Nanobody designs against a toxin from Actinomycetes

Target, an Actinomycetes toxin or one domain of it: MEVKDSALKHGVRPEDIRHALVNVIIVHFFDDYRMVVGPARDGSLLEVAVNRSSEVIHAMPVRPKFLRRK

Starting nanobody binder, numbered sequentially: EVQLVESGGGVVQPGGSLRLSCVASRISVSISVMAWYRQTPGNQRDWLATIIPDDRTAYADSVKGRFTVSRDNAKNTVYLQMNSLRPEDTALYYCRDQDNNYWGQGTLVTVSS

The predicted pose of the binder on its target:
């Protein structure tokens, strides 16, 4: 899976992004991307945005709004 | 302040089962992100399982299919059901309130013949 430079902006390491995407807790679907919530290697929860081309475009510590369903 | 008290550890034979409990105070487990970790001497704590308020869960590959995290909101308690235990599961097991970054004191699990 390709990780775009924009996804590294918040200091989340690529290894933790991959860990979160393998251990998915919840997925939120939007028109042009999906927001995946999953744990980093230390168990802390990340939000990871993945576009339609399966590129990772955003990653950061999860915001509370993504811990609930709409 | 938040207190988490783990229990249910003990000595078990390979292939056996144990259920760990984590009783919380001053938080409600029903609205918290709760997780289980384990630690062996000389190593960092390893993440094992997480449960979020809508009961969705995630598991580390090493325990997937063998361990199940759950909770009982009436008892304000989080559980870790451990099945098909192996000697490498021997560790000190910790419950964590991830929202407030509180840890319990741990409960020891020993898997040996």
């Amino acid at each position: 899976m390709e990780v775009k430079d924009s996804a590294l902006k918040h200091g989340v390491r690529p290894e933790d992004i991959r860990h979160a995407l393998v251990n998915v807790i919840i997925v939120h679907f939007f028109d042009d991307y999906r927001m995946v919530v999953g744990p980093a290697r230390d168990g802390s929860l990340l939000e990871v945005a993945v576009n339609r081309s399966s590129e990772v475009i955003h990653a950061m510590p999860v915001r509370p709004k993504f811990l609930r369903r709409k | 302040e938040v207190q988490l008290v783990e229990s249910g550890g003990g000595v078990v034979q390979p292939g056996g089962s144990l259920r760990l409990s984590c009783v919380a105070s001053r938080i409600s487990v029903s609205i918290s992100v709760m997780a289980w970790y384990r630690q062996t001497p000389g190593n960092q704590r390893d993440w094992l399982a997480t449960i979020i308020p809508d009961d969705r869960t995630a598991y580390a590959d090493s325990v997937k299919g063998r361990f199940t995290v759950s909770r009982d909101n009436a008892k304000n308690t989080v559980y870790l059901q451990m099945n098909s235990l192996r000697p490498e599961d021997t560790a000190l097991y910790y419950c964590r309130d991830q929202d407030n970054n509180y840890w319990g004191q741990g409960t020891l699990v020993t898997v040996s013949s």

All structures and binding effects described here are inferred by computation, not observed experimentally.

(1) Here the binder replacements V33->P and Q98->L raise predicted binding greatly. In CDR1, P33 keeps the valine's contact with target L45 and also reaches target L67. In CDR3, Q98 only grazes target G43, S44 and L45, whereas L98 packs against L45. Binder R96 also gains a hydrogen bond to the backbone of target D42. Better nonpolar coverage of the target leucines is a likely cause, although neither replacement is tested alone. This design becomes the parent sequence.

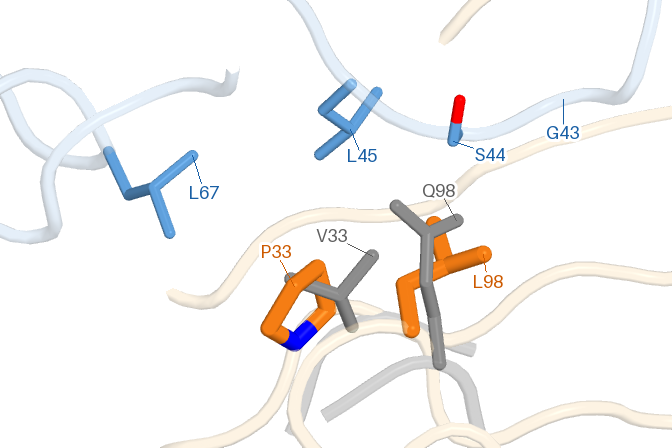
V33->P and Q98->L near target G43, S44, L45 and L67, with old side chains gray, new ones orange and target residues blue. Here and below, any dashes link polar atoms that lie close in one sampled model; the description keeps to bonds found in a majority of the models.

(2) Introducing I52->L and R56->P into the binder leaves its predicted affinity about unchanged. In CDR2, L52 stays on target I25 and exchanges target L67 for I26. P56 loses target I25, keeps I26 and R69, and removes a positive charge beside R69. Binder D54 gains a salt bridge with target R68. The gains and losses may cancel, and the parent sequence is retained.

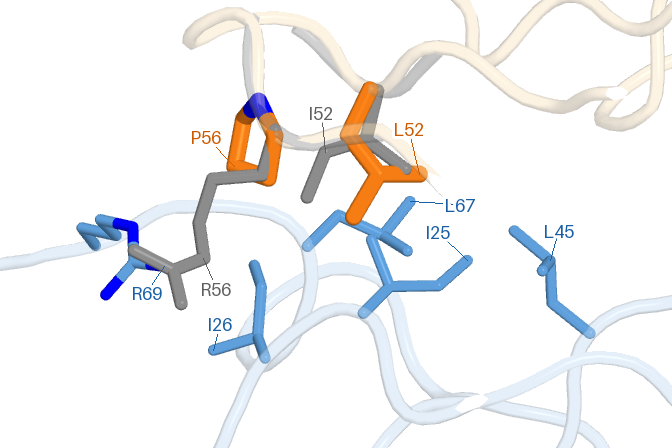
I52->L and R56->P with target I25, I26, L45, L67 and R69.

(3) With Y59->K and D99->E, modelled binding holds steady against the parent sequence. Binder position 59 only brushes target N23 as either residue, and E99 loses the marginal contact of D99 with target L67. Both positions are peripheral, which may explain the indifference. A new hydrogen bond from binder D54 to the backbone of target R69 brings no evident benefit, and neither replacement is kept.

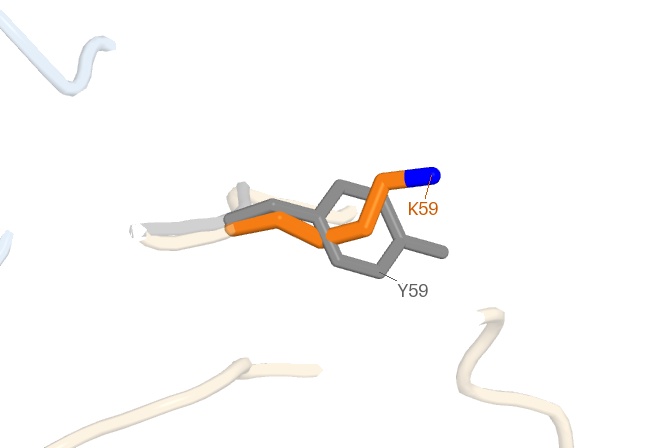
Y59->K, with no target residue near enough to be drawn.

(4) The variant with S28->A and D54->Q is predicted to bind better and becomes the parent sequence. Binder D54 only skims target I26, L67 and R69, while Q54 packs against I26, L67 and R68 and hydrogen-bonds to the backbone of F66 and R68. Target R69 gains a salt bridge with binder D55 and a hydrogen bond with the backbone of binder P53, and its charge now lies near binder R71 instead of R56. Binder position 28 makes no stable contact, so the longer, neutral amide at 54 is the likelier contributor, though it is not isolated.

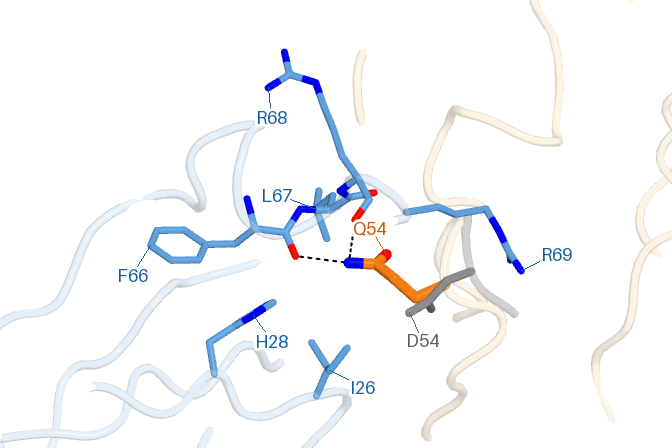
D54->Q among target I26, H28, F66, L67, R68 and R69.

(5) Here T50->A and R56->L lower predicted binding sharply, and the design is dropped. In the parent sequence, T50 rests on target I25, and R56 on target I25 and I26. Alanine may be too small to maintain that packing, but the variant cannot be placed reliably on the target, so its contacts are unknown.

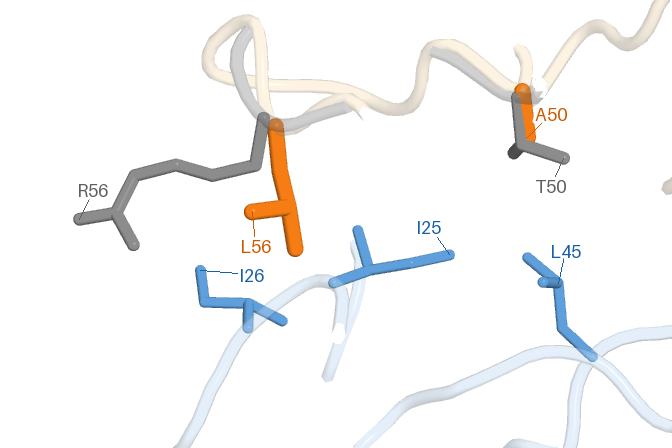
T50->A and R56->L laid onto the parent's pose, with target I25, I26 and L45.

(6) Introducing D99->S and N100->R increases the binder's computed affinity. Neither new CDR3 residue contacts the target steadily, and the faint contact of binder D99 with target L67 disappears. Elsewhere, binder P53 gains packing against L67. The effect may be indirect, since contacts at the replaced positions do not explain it. Both replacements enter the parent sequence.

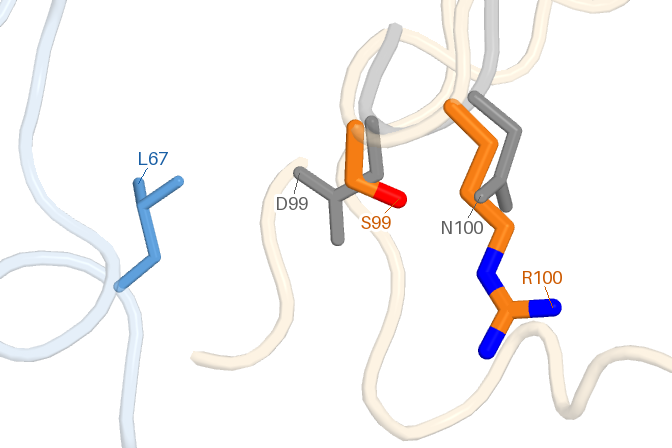
D99->S and N100->R with target L67.

(7) With R56->F and T57->V, predicted binding deteriorates relative to the parent sequence, which is retained. Binder F56 keeps target I26 but trades I25 for R69, while binder position 57 remains marginal. Binder P53 loses both its packing on target L67 and its hydrogen bond to R69. Binder Q54 leaves target I26, although it gains a hydrogen bond to the R69 backbone. The aromatic ring may disturb how CDR2 sits around this target arginine.

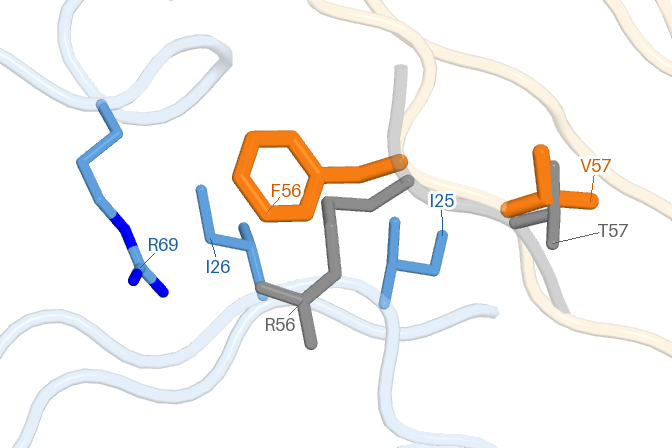
R56->F and T57->V beside target I25, I26 and R69.

(8) The variant with I52->R and R96->G is expected to bind far worse and is dropped. It yields no dependable model of the complex. In the parent sequence, I52 lies against target I25, I26 and L67, and R96 hydrogen-bonds to the backbone of target D42. Placing a charge in that nonpolar patch and removing a hydrogen-bonding side chain could each be costly.

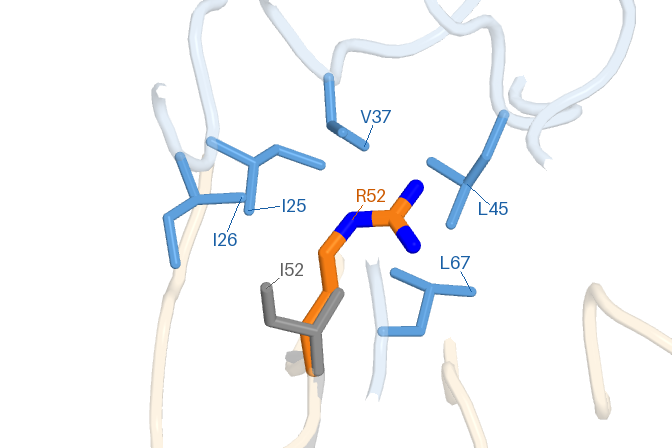
I52->R laid onto the parent's pose, with target I25, I26, V37, L45 and L67.

(9) Here P53->Q and L98->Y greatly lower modelled binding, and neither is carried forward. Binder Y98 keeps target L45 and adds packing and a backbone hydrogen bond at target G43. Binder Q53, however, only grazes target L67 and R68 and lacks the proline's backbone hydrogen bond to R69. Binder I52 and Q54 lose target I26, and binder P33 loses target L67. The rigid proline may hold CDR2 in a shape that matters more than the tyrosine's added contacts.

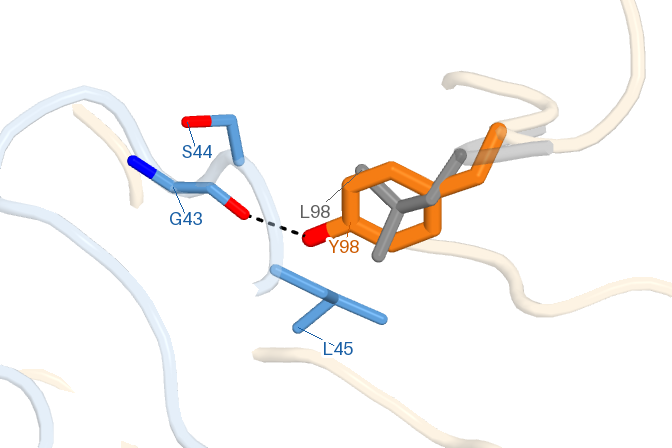
L98->Y beside target G43, S44 and L45.

(10) Introducing T50->M and P53->Q decreases predicted affinity severely, so the parent sequence stands. No reliable bound arrangement emerges. Methionine may be too long for the space where binder T50 meets target I25, and the contacts of binder P53 with target L67 and R69 are again at risk. Because P53->Q also occurs in design 9, the loss cannot be assigned to methionine alone.

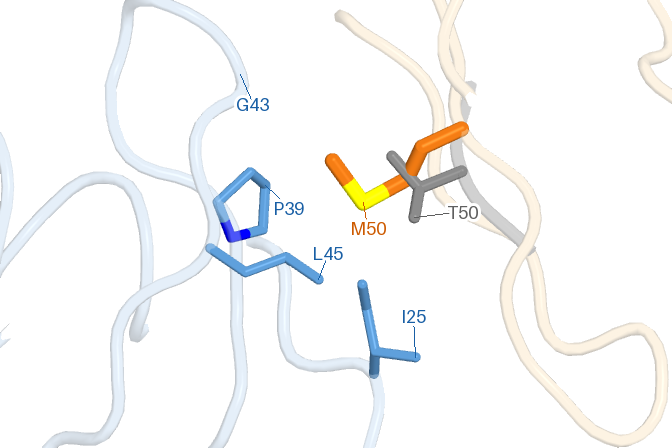
T50->M with target I25, P39, G43 and L45.

(11) With P33->I and I52->T, computed binding falls far below that of the parent sequence, and the design is discarded. Binder I33 still touches target L45 and L67, but T52 keeps only target I25, losing I26 and L67. Binder P53 also loses its hold on target L67 and R69, and binder W47 leaves target N23, which gains a hydrogen bond from binder K64. Threonine is plausibly too short and polar to span the patch that isoleucine covers, though I33 may share responsibility.

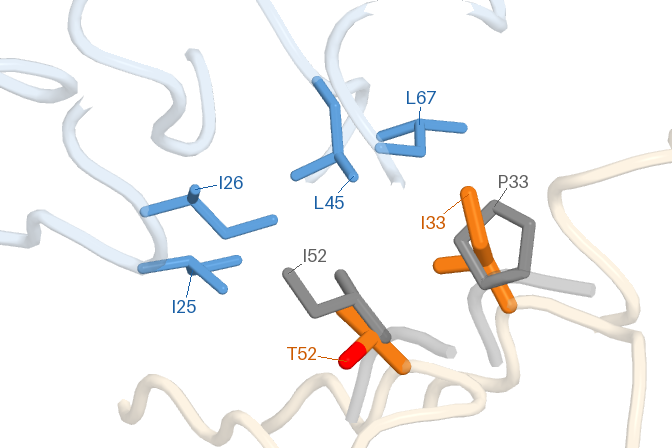
P33->I and I52->T with target I25, I26, L45 and L67.

(12) The variant with D55->I and R56->D is predicted to bind much worse and is set aside. Its position on the target is uncertain. Isoleucine cannot form the salt bridge that binder D55 makes with target R69, and aspartate lacks the long aliphatic stem that binder R56 can lay against target I25 and I26. An acidic residue one position along apparently does not compensate.

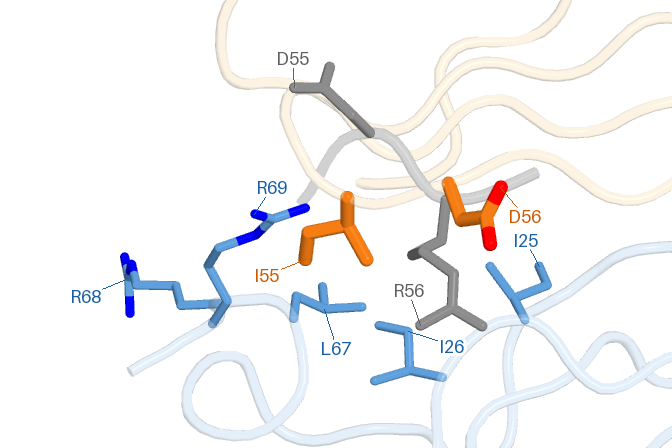
D55->I and R56->D with target I25, I26, L67, R68 and R69.

(13) Here P33->Y and Y59->N lower expected binding steeply, leaving the parent sequence in place. The complex cannot be modelled with confidence. Binder P33 fits against target L45 and L67, where a bulky tyrosine may clash. Binder Y59 has only slight contact with target N23 and tolerates lysine in design 3, making position 33 the more probable source of the loss.

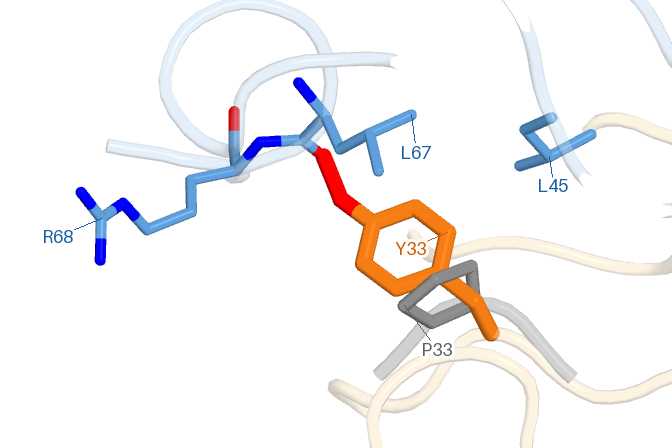
P33->Y near target L45, L67 and R68.

(14) Introducing T50->F and D55->Q strongly decreases predicted affinity, and both are rejected. Again there is no trustworthy structure to inspect. Phenylalanine may crowd target I25 where the small binder threonine fits, and neutral glutamine cannot reproduce the charge pairing of binder D55 with target R69.

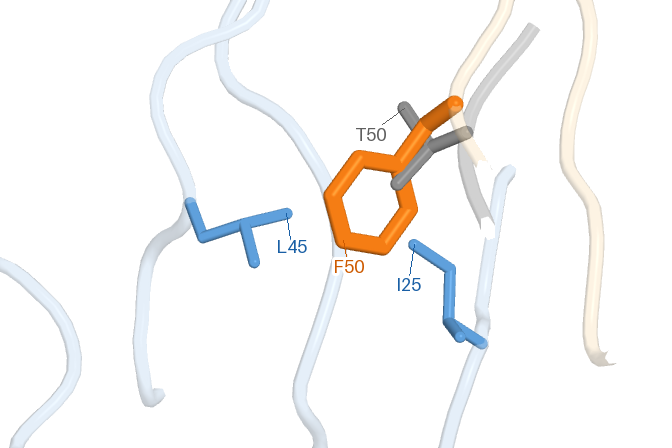
T50->F near target I25 and L45.

(15) With P33->L and P53->I, modelled binding deteriorates greatly against the parent sequence, which is kept. Both new residues touch target L67, but L33 loses target L45 and I53 loses the backbone hydrogen bond to target R69. Binder T50, I52 and Q54 also lose target I25, L67 and I26, respectively. Nonpolar character alone thus seems insufficient to replace the compact, constrained prolines.

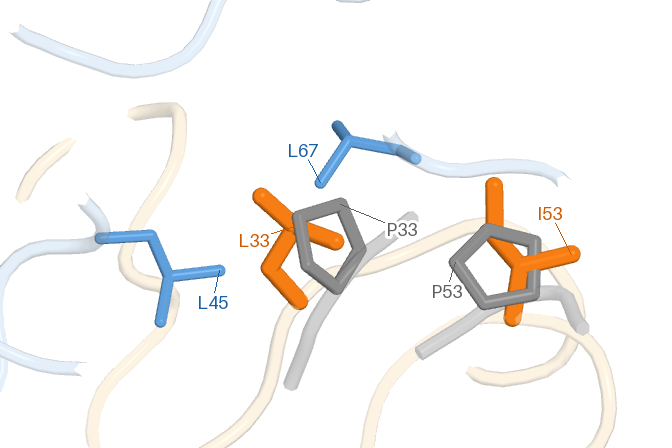
P33->L and P53->I with target L45 and L67.

(16) The variant with Q54->Y and R56->Y is predicted to bind worse and is dropped. Binder Y54 lies against target R68 and R69, without the glutamine's packing on target I26 and L67 or its hydrogen bonds to the F66 and R68 backbone. Binder Y56 keeps target I25 and I26 and adds R69, while binder P53 loses its contacts with L67 and R69. The added aromatic packing probably does not repay the lost hydrogen bonds.

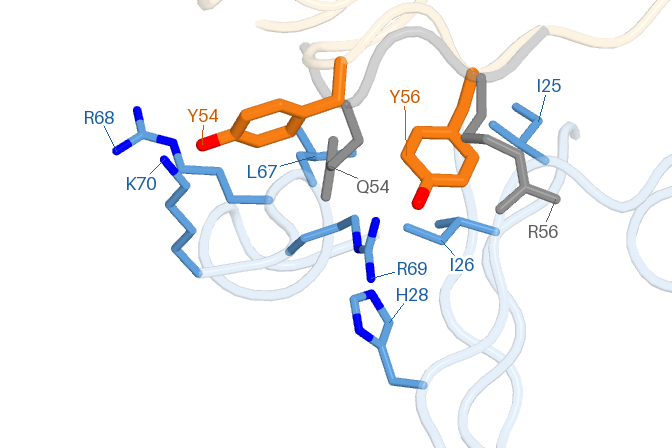
Q54->Y and R56->Y among target I25, I26, H28, L67, R68, R69 and K70.

Design 6 is the best overall, carrying S28->A, V33->P, D54->Q, Q98->L, D99->S and N100->R. It is predicted to bind far better than the starting nanobody, and its interface is modelled with confidence.

Final sequence: EVQLVESGGGVVQPGGSLRLSCVASRIAVSISPMAWYRQTPGNQRDWLATIIPQDRTAYADSVKGRFTVSRDNAKNTVYLQMNSLRPEDTALYYCRDLSRNYWGQGTLVTVSS

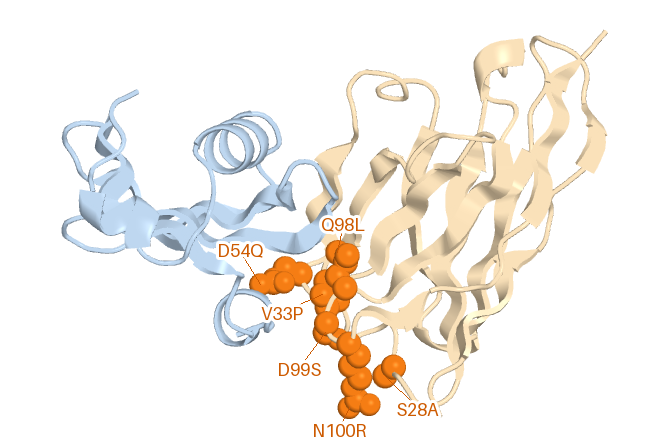
The whole final complex, with the target pale blue, the binder pale orange and side chains that differ from the start as orange spheres.

The predictions favor a binder that covers the nonpolar target residues I25, I26, L45 and L67 with closely fitting side chains: proline at 33 and 53, threonine at 50, isoleucine or possibly leucine at 52, and leucine at 98. Along target F66 to R69, they favor a hydrogen-bonding glutamine at binder position 54 and an aspartate at 55 to pair with R69. Binder Y37 and R96 hydrogen-bond to the backbone of target D42, and binder W47 covers target H19, N23, P39 and G43, although Y37 and W47 are never varied. Binder S99 and R100 are favored together despite lacking steady contacts.

In the binder, the predictions disfavor bulkier residues at 33, either shrinking or enlarging 50, polar or charged residues at 52, tyrosine at 54, and loss of P53 or D55. Arginine is the safest choice at 56, where only proline, paired with leucine at 52, holds level. Because every design changes two positions, these preferences for individual residues remain inferences.